Mutating a nanobody against a DUF4102 domain-containing protein

Target, from a gammaproteobacterial DUF4102 domain-containing protein: MKLCARQVAASRPMVTPYKMTDGGGLYLEVNTNGSKAWRMKYRFGGKEKRLSFGMYPLVSLADAPIIFRRVSHEYIYGSKKY

Starting nanobody: QVQLQESGGGLVQAGSSLRLACAATGSDFSKYNMGWYRQAPGKQRGMVAIIYVVGFIQYADSVKGRFTISRDNAKNTVYLQMNSLKPEDTATYYCHALLFEEEDEGAPAPDYWGQGTQVTVSS

Folding the sequences together gives this model.
């Protein structure tokens, strides 16, 4: 299920943070102050962790899936060598 | 908490080069995606370049081939080498740090901005 430009542009802050999924584990998190961050959640060692890829609209809807696939693949399959 | 301080801005002629630096203090710099953003008067702040913790780099199309972002974790500093400057590059340039990975849910992703440094490119 993929986000479209209209959905993202229409998103507004609410009383609690919420997520808009783009599929494959990528989502846009809309916070109460109106900030929108591209994020993913994964589990490692029995713990849930969250990655952040950048802020919308500074990182665009067109670019976010590309960054997500490149960065998350390198980080998770590269086994966090850093 | 991270504190960011930009330097290296100034007034230059078109075609010149400048090197911006952003020194980070207060946290482990290697855990942050670092970026440069710029804002001209009356315009929205826009992405210039981002360097991710894993080493992947993204540039805005308008600066590809002219600007280079790099980081030096030993000095807790990120740089922006700006070549072939154009008048449309005139802006306040801001350093940005975004925590790449965290365990807590519900809080906004921790991010921090510098105060900005002015770059003015005359024709």
């Amino acid at each position: 299920m993929k986000l479209c430009a209209r959905q993202v542009a229409a998103s507004r802050p609410m009383v609690t943070p919420y997520k808009m999924t783009d599929g494959g584990g990528l989502y846009l998190e809309v916070n109460t102050n109106g900030s929108k961050a591209w994020r993913m959640k994964y589990r490692f060692g029995g713990k849930e962790k969250r990655l952040s890829f950048g802020m919308y609209p500074l990182v665009s809807l067109a670019d976010a899936p590309i960054i997500f696939r490149r960065v998350s693949h390198e980080y998770i399959y590269g086994s966090k060598k850093y | 908490q991270v504190q960011l301080q930009e330097s290296g801005g100034g007034l230059v002629q078109a075609g010149s080069s400048l090197r911006l630096a952003c020194a980070a203090t207060g946290s482990d710099f290697s855990k942050y995606n670092m970026g440069w953003y710029r804002q001209a008067p009356g315009k929205q702040r826009g992405m210039v370049a981002i360097i991710y913790v894993v080493g992947f780099i993204q540039y805005a199309d308008s600066v590809k081939g002219r600007f280079t972002i790099s980081r030096d974790n030993a000095k807790n500093t990120v740089y922006l080498q700006m070549n072939s400057l154009k008048p449309e590059d005139t802006a306040t340039y801001y350093c940005h740090a975004l925590l790449f990975e965290e365990e807590d849910e519900g809080a906004p992703a921790p991010d921090y901005w510098g105060q900005g440094t002015q770059v003015t490119v005359s024709s």

Residues are numbered sequentially along each chain, not by an antibody scheme. The site spans a target strand, Lys49 to Gly54, and a helical face bearing Ile67, Val71 and Tyr75. The binder's CDR3 runs along the strand, its CDR2 meets the helix, and its framework residues Tyr37 and Trp113 touch target Leu58. All structures and binding effects here are computed predictions, not measurements.

Every mutation is in the binder, and each design is compared with the reference, the best design so far.

1. Does p.Glu101Gly with p.Gly106Trp damage the interface? Yes, predicted binding suffers greatly. In CDR3, Glu101 hydrogen-bonds to target Tyr42 and Tyr75 and lies against Lys49 and Leu51, while Gly106 only grazes the target. The variant cannot be placed with confidence, so its contacts are unknown. Losing the glutamate's bonds or forcing bulk into the loop could each be responsible.

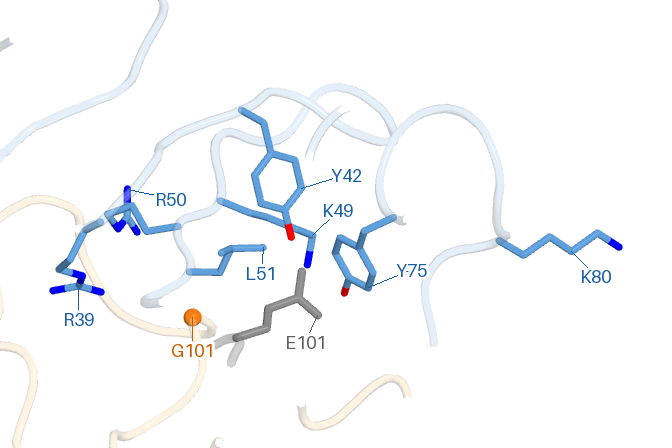
The p.Glu101Gly site near target Tyr42, Lys49 and Tyr75, with the old side chain gray, the new one orange and target residues blue. The close-ups each come from a single predicted structure, whose polar contacts are dashed; only those that persist from model to model count as bonds in the text.

2. True or false: p.Glu105Asp with p.Pro108Leu weakens predicted binding. True, by a large margin. These CDR3 positions keep their contacts, 105 brushing target Arg50 and 108 touching Asn31. Despite small gains elsewhere, CDR2 loosens: Tyr52 loses its hydrogen bond to target Phe53, and both it and Val54 leave target Val71. A reshaped loop may shift the binder, but the local contacts do not explain the loss.

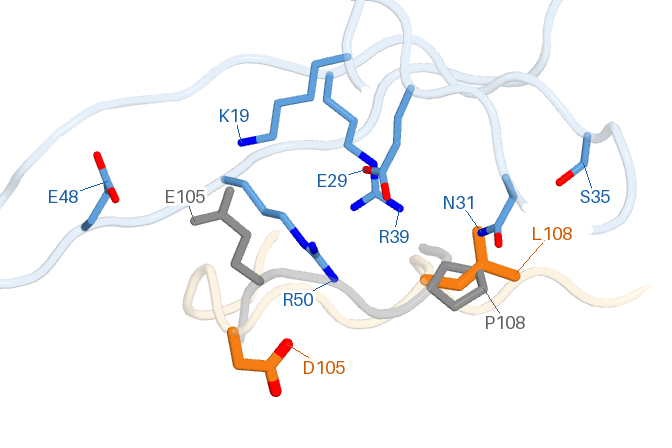
The mutations p.Pro108Leu and p.Glu105Asp, with target Asn31, Glu48 and Arg50.

3. What happens with p.Glu102Asp and p.Asp111His? Predicted binding improves, and this design becomes the reference. The shorter Asp102 preserves the salt bridge to target Arg39 and the backbone pairing with Arg50. Also in CDR3, His111 reaches target Met55, where aspartate made no lasting contact, and the binder's Ala107 gains a backbone hydrogen bond to Arg39. A histidine ring plausibly suits methionine better than a carboxylate does, though either mutation could supply the gain.

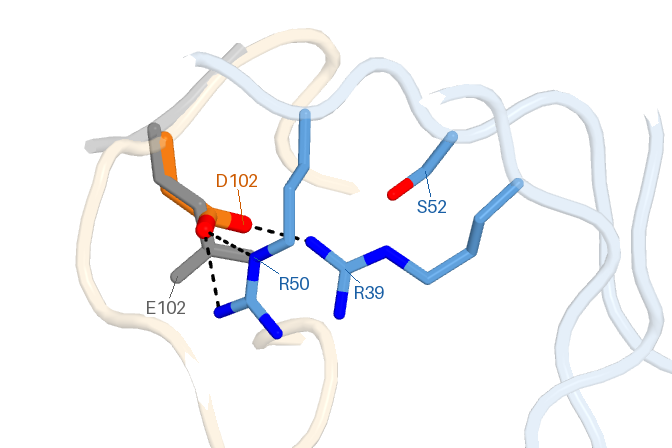
The p.Glu102Asp site, with target Arg39, Arg50 and Ser52.

4. Rank p.Phe56Leu with p.Asp104Pro against the reference: which binds more strongly? The reference is predicted to. Phe56 in CDR2 covers target Ile67, Arg70 and Val71; leucine trades Ile67 for Glu74, and binder Val54 loses Val71. In CDR3, Pro104 meets target Glu48 and forms a backbone hydrogen bond with Arg50, which aspartate only skimmed. That gain may not offset poorer coverage of the nonpolar helix face.

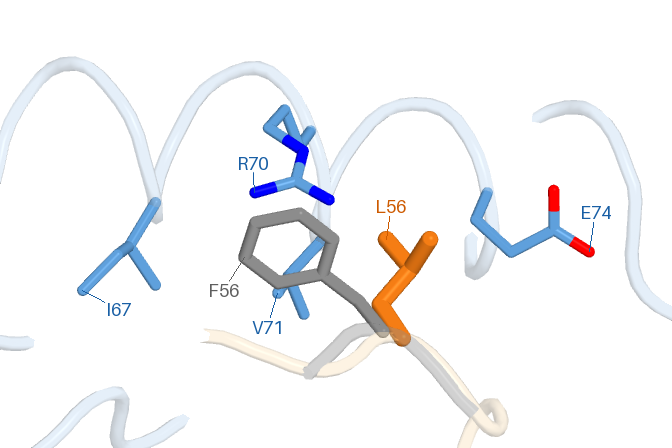
The p.Phe56Leu site, with target Ile67, Arg70, Val71 and Glu74.

5. True or false: relative to the reference, p.Phe100Arg favors binding. False; it is predicted to disfavor binding strongly. Phe100 in CDR3 sits among target Leu51, Val71 and Tyr75. Arginine keeps Leu51 and the backbone bond to Ser52 but loses both helix residues, and the binder's Glu103 loses its salt bridge to target Lys49. This hydrophobic pocket probably cannot accommodate a charge.

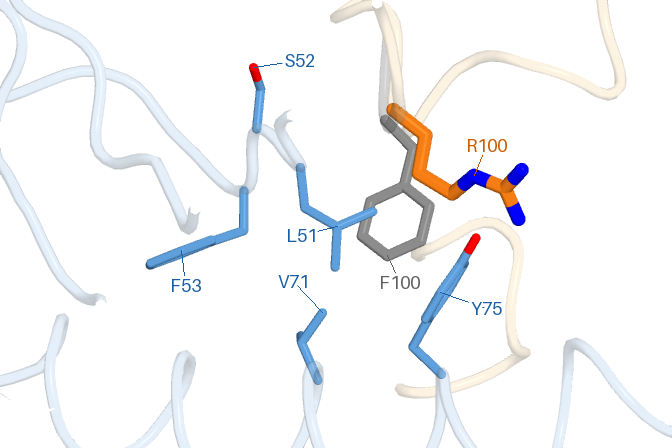
The p.Phe100Arg site, with target Leu51, Val71 and Tyr75.

6. Would p.Tyr52Asp with p.Leu98Phe harm the interface? Yes, predicted binding falls sharply. Tyr52 in CDR2 hydrogen-bonds to the backbone of target Phe53 and nestles against that residue, Ile67 and Val71. Leu98 in CDR3 rests over target Ser52 and Gly54. No reliable binding mode emerges for the variant. Aspartate would put charge in a nonpolar spot and phenylalanine might crowd the strand, but their effects cannot be separated.

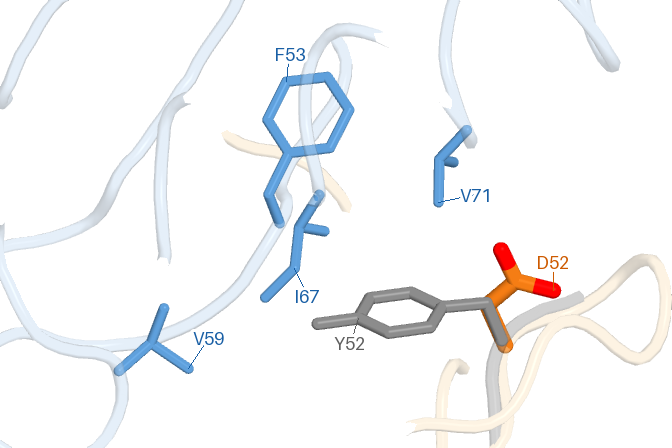
The p.Tyr52Asp variant laid onto the earlier design's pose, with target Phe53, Ile67 and Val71.

7. True or false: p.Phe56Leu alone makes a weaker binder. True, the prediction is weaker. Leucine retains only target Arg70, giving up Ile67 and Val71, and binder Ala107 loses its bond to target Arg39. This mutation could therefore account for design 4 without the proline. A broad ring seems to span the helix face better than a smaller, branched chain.

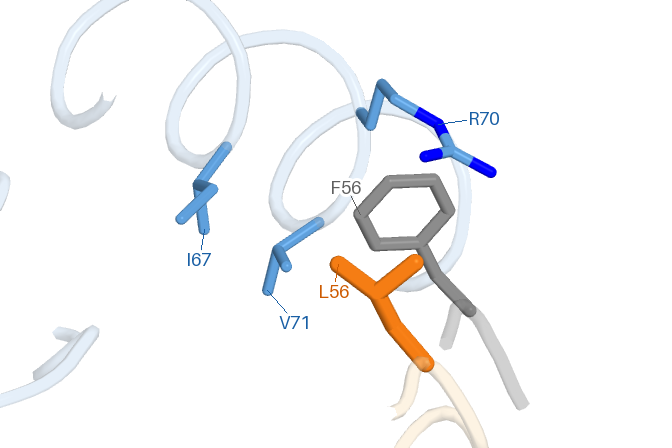
The p.Phe56Leu mutation alone, with target Ile67, Arg70 and Val71.

8. What happens if we go with p.Val54Thr and p.Ala109Pro? Modelled binding improves, and both mutations enter the reference. Thr54 in CDR2 keeps target Glu74 and Tyr75 but gives up Val71. In CDR3, alanine's glancing contacts become a close fit of Pro109 against target Ala37, Arg39 and Ser52. The binder's Gln58 also gains a hydrogen bond to target Asp63. Proline may fill space and steady the loop, while threonine may suit a partly polar edge; neither is isolated here.

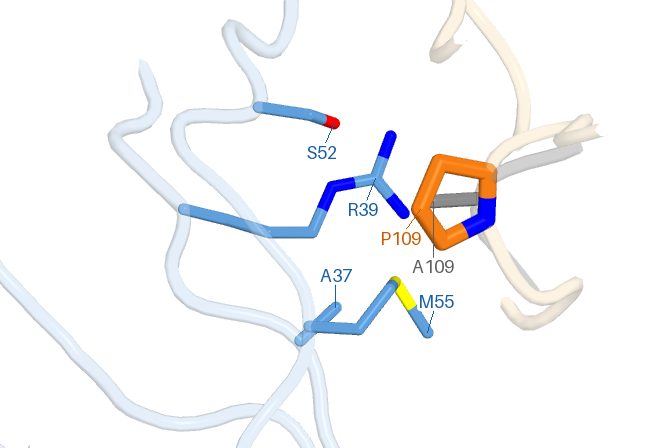
The p.Ala109Pro site, with target Ala37, Arg39 and Ser52.

9. Which binds more strongly, the reference or p.Tyr52Gly with p.Thr54Ser? The reference appears far stronger in the prediction. Gly52 holds none of tyrosine's contacts with target Phe53, Ile67 and Val71. Ser54 keeps target Tyr75 but loses Glu74, and binder Glu101 no longer leans against Tyr75. Both mutations remove bulk from CDR2, and the gap left by the ring is probably the greater cost.

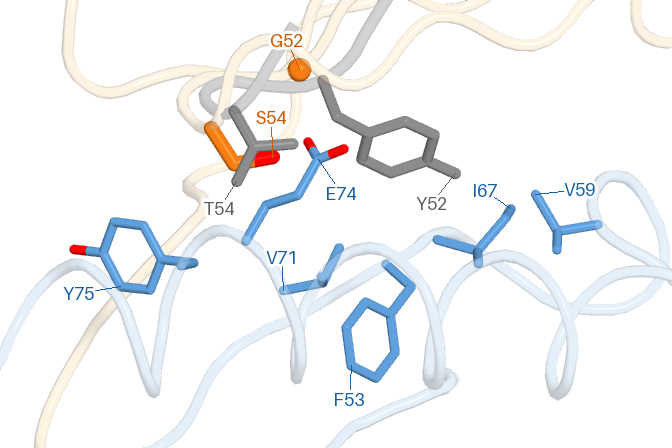
The mutations p.Thr54Ser and p.Tyr52Gly, with target Phe53, Ile67, Val71, Glu74 and Tyr75.

10. True or false: p.Pro109Glu would favor binding. False; it is expected to disfavor it. Glutamate forms a salt bridge with target Arg39 and touches Met55, but abandons Ala37 and Ser52. Although some bonds form elsewhere, the binder's Asp102 and Ala107 lose theirs to Arg39, and His111 loses Met55. The new side chain seems to take over partners that were already engaged.

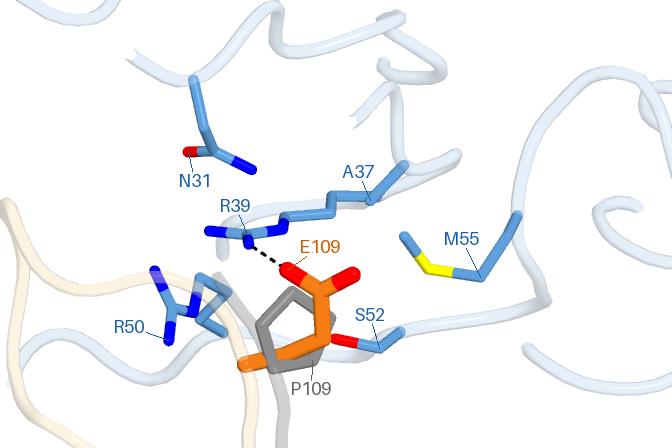
The p.Pro109Glu site, with target Ala37, Arg39, Ser52 and Met55.

11. Can you tell whether p.Pro108Gly with p.Pro109Glu damages the interface? It does; predicted binding suffers. Gly108 exchanges proline's contact with target Asn31 for a backbone hydrogen bond to Arg39. Glu109 loses target Ser52 and again pairs with Arg39, while binder Asp102 and Ala107 lose their bonds to it. Added flexibility evidently does not rescue the glutamate.

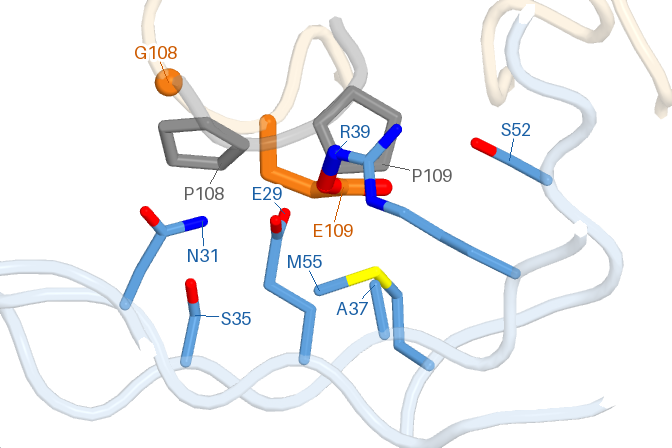
The mutations p.Pro109Glu and p.Pro108Gly, with target Asn31, Ala37, Arg39 and Met55.

12. True or false: p.Phe56Tyr with p.Asp104Glu weakens binding. False; predicted binding barely shifts, and the reference stays. Tyr56 covers target Ile67, Arg70 and Val71 just as phenylalanine does, suggesting that the ring is what matters. Glu104 only brushes target Arg50, losing the backbone hydrogen bond that Asp104 makes in the current reference, at no evident cost.

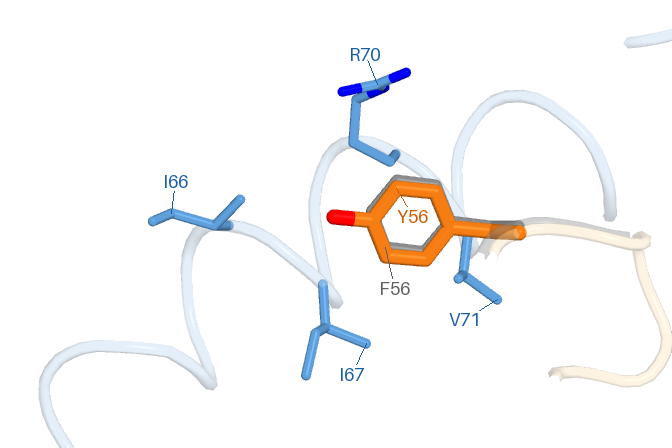
The p.Phe56Tyr site, with target Ile67, Arg70 and Val71.

13. What does p.Phe100Met do to binding? The prediction improves, making this the reference. Methionine keeps target Leu51, Val71, Tyr75 and the backbone bond to Ser52, and adds Phe53. Nearby, binder Val53 reaches target Tyr75, binder Leu98 reaches Phe53, and binder Glu101 forms a salt bridge with Lys49. A flexible, uncharged chain probably fits the pocket more closely than a rigid ring, without the charge that arginine brings.

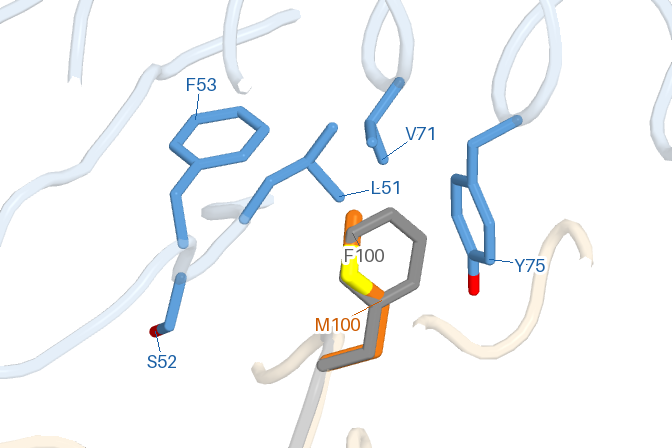
The p.Phe100Met site, with target Leu51, Phe53, Val71 and Tyr75.

14. Rank p.Gln58Met against the reference: which binds more strongly? Neither; their predictions look equivalent, so glutamine stays. Gln58 in CDR2 hydrogen-bonds to target Asp63 and touches Ile67. Methionine gives up the bond but lies along Asp63, Ile66 and Ile67, so the extra nonpolar contact may roughly repay the loss.

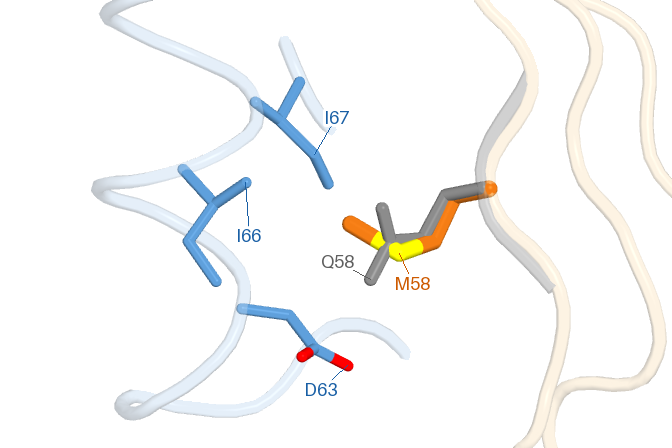
The p.Gln58Met site, with target Asp63, Ile66 and Ile67.

15. True or false: p.Asp104Asn would favor binding. False; predicted binding is essentially unaffected, and the reference stands. Asparagine loses the backbone hydrogen bond to target Arg50 and only skims that residue and Arg39. Even near these arginines, the charge at binder position 104 seems to contribute little.

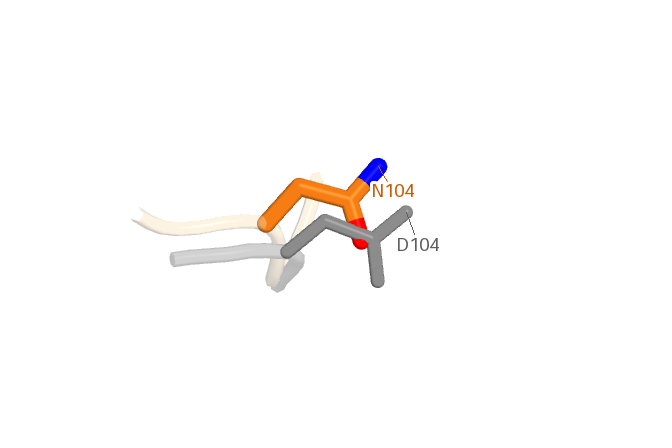
The p.Asp104Asn site, with no target residue close enough to be drawn.

16. Does p.Gln58Arg with p.Pro108Phe hurt the interface? Yes, binding is predicted to suffer. Arg58 turns the hydrogen bond with target Asp63 into a salt bridge but leaves Ile67. Phe108 spreads from target Asn31 to Glu29, Ser35, Lys36, Ala37 and Met55. Binder Thr54 gains a hydrogen bond to target Glu74, while Met100 loses target Phe53. The broader contact does not explain the decline; losing proline's rigidity or the Ile67 contact might.

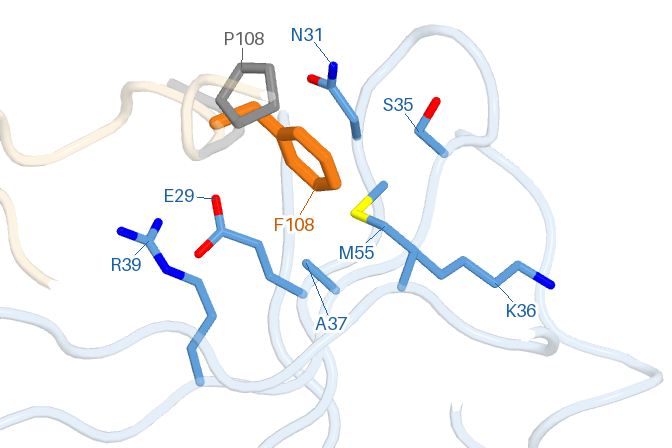
The p.Pro108Phe site, with target Glu29, Asn31, Ser35, Ala37 and Met55.

17. True or false: p.Tyr52Leu makes a weaker binder. True, it is predicted to be far weaker. Leucine cannot hydrogen-bond to the backbone of target Phe53 and hardly reaches Ile67 and Val71. The binder's Val53, Thr54 and Phe56 each lose a contact with the helix too. Hydrophobicity alone seems insufficient: tyrosine's reach and hydroxyl appear to seat the whole of CDR2.

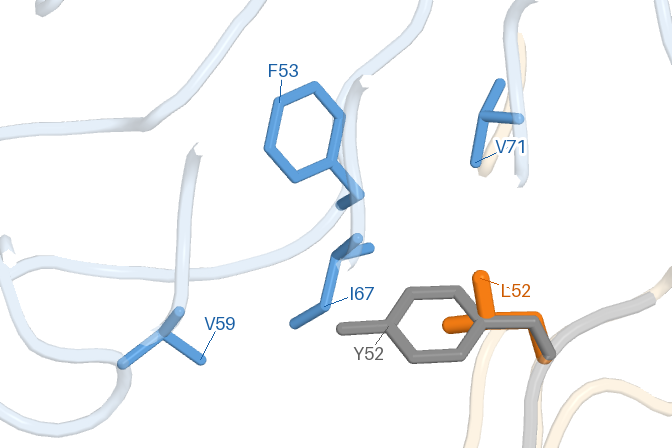
The p.Tyr52Leu site, with target Phe53, Ile67 and Val71.

18. What happens with p.Phe56Tyr and p.Gln58Tyr? Very little; predicted binding is roughly unchanged, and the reference stays. Tyr56 preserves phenylalanine's contacts. Tyr58 keeps the hydrogen bond to target Asp63 and extends from Ile67 to Ile66. Meanwhile, binder Met100 loses target Phe53 and binder Glu105 loses its salt bridge to Arg50, which may cancel any gain.

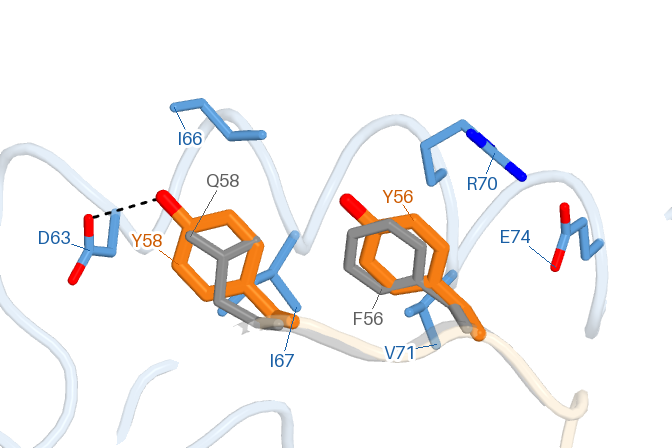
The mutations p.Phe56Tyr and p.Gln58Tyr, with target Asp63, Ile66, Ile67, Arg70 and Val71.

The best overall is design 13, carrying p.Val54Thr, p.Phe100Met, p.Glu102Asp, p.Ala109Pro and p.Asp111His. It is predicted to bind far better than the start, with a confidently modelled interface.

Final nanobody: QVQLQESGGGLVQAGSSLRLACAATGSDFSKYNMGWYRQAPGKQRGMVAIIYVTGFIQYADSVKGRFTISRDNAKNTVYLQMNSLKPEDTATYYCHALLMEDEDEGAPPPHYWGQGTQVTVSS

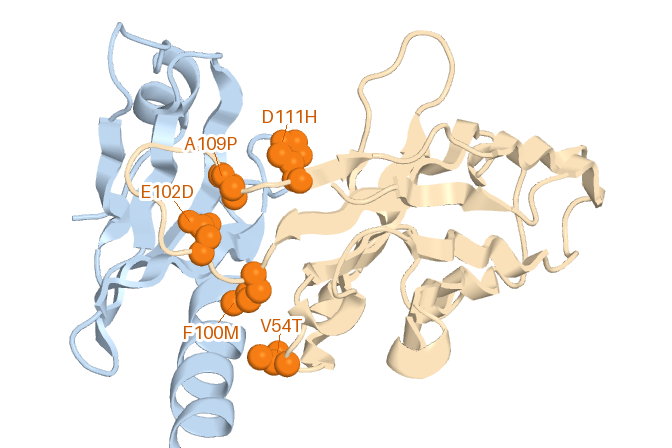
The whole final complex, with the target pale blue, the binder pale orange and side chains that differ from the start as orange spheres.

The predictions favor a binder that fills the hydrophobic patch formed by target Leu51, Phe53, Ile67, Val71 and Tyr75. That means tyrosine at binder position 52, an aromatic ring at 56 and a nonpolar chain at 100, where methionine does best of those tried. Along the target strand, they favor CDR3 backbone pairing with Arg50 and Ser52, with binder Glu101 facing target Tyr42, Lys49 and Lys80, and Asp102 facing Arg39. Proline at 109 is preferred to glutamate. Binder Thr54, Pro108 and His111 belong to the best design, though their individual effects are untested, while positions 58 and 104 tolerate some variety. The predictions argue against charge in the hydrophobic pocket, smaller side chains at 52 or 56, and a new acid that competes for target Arg39.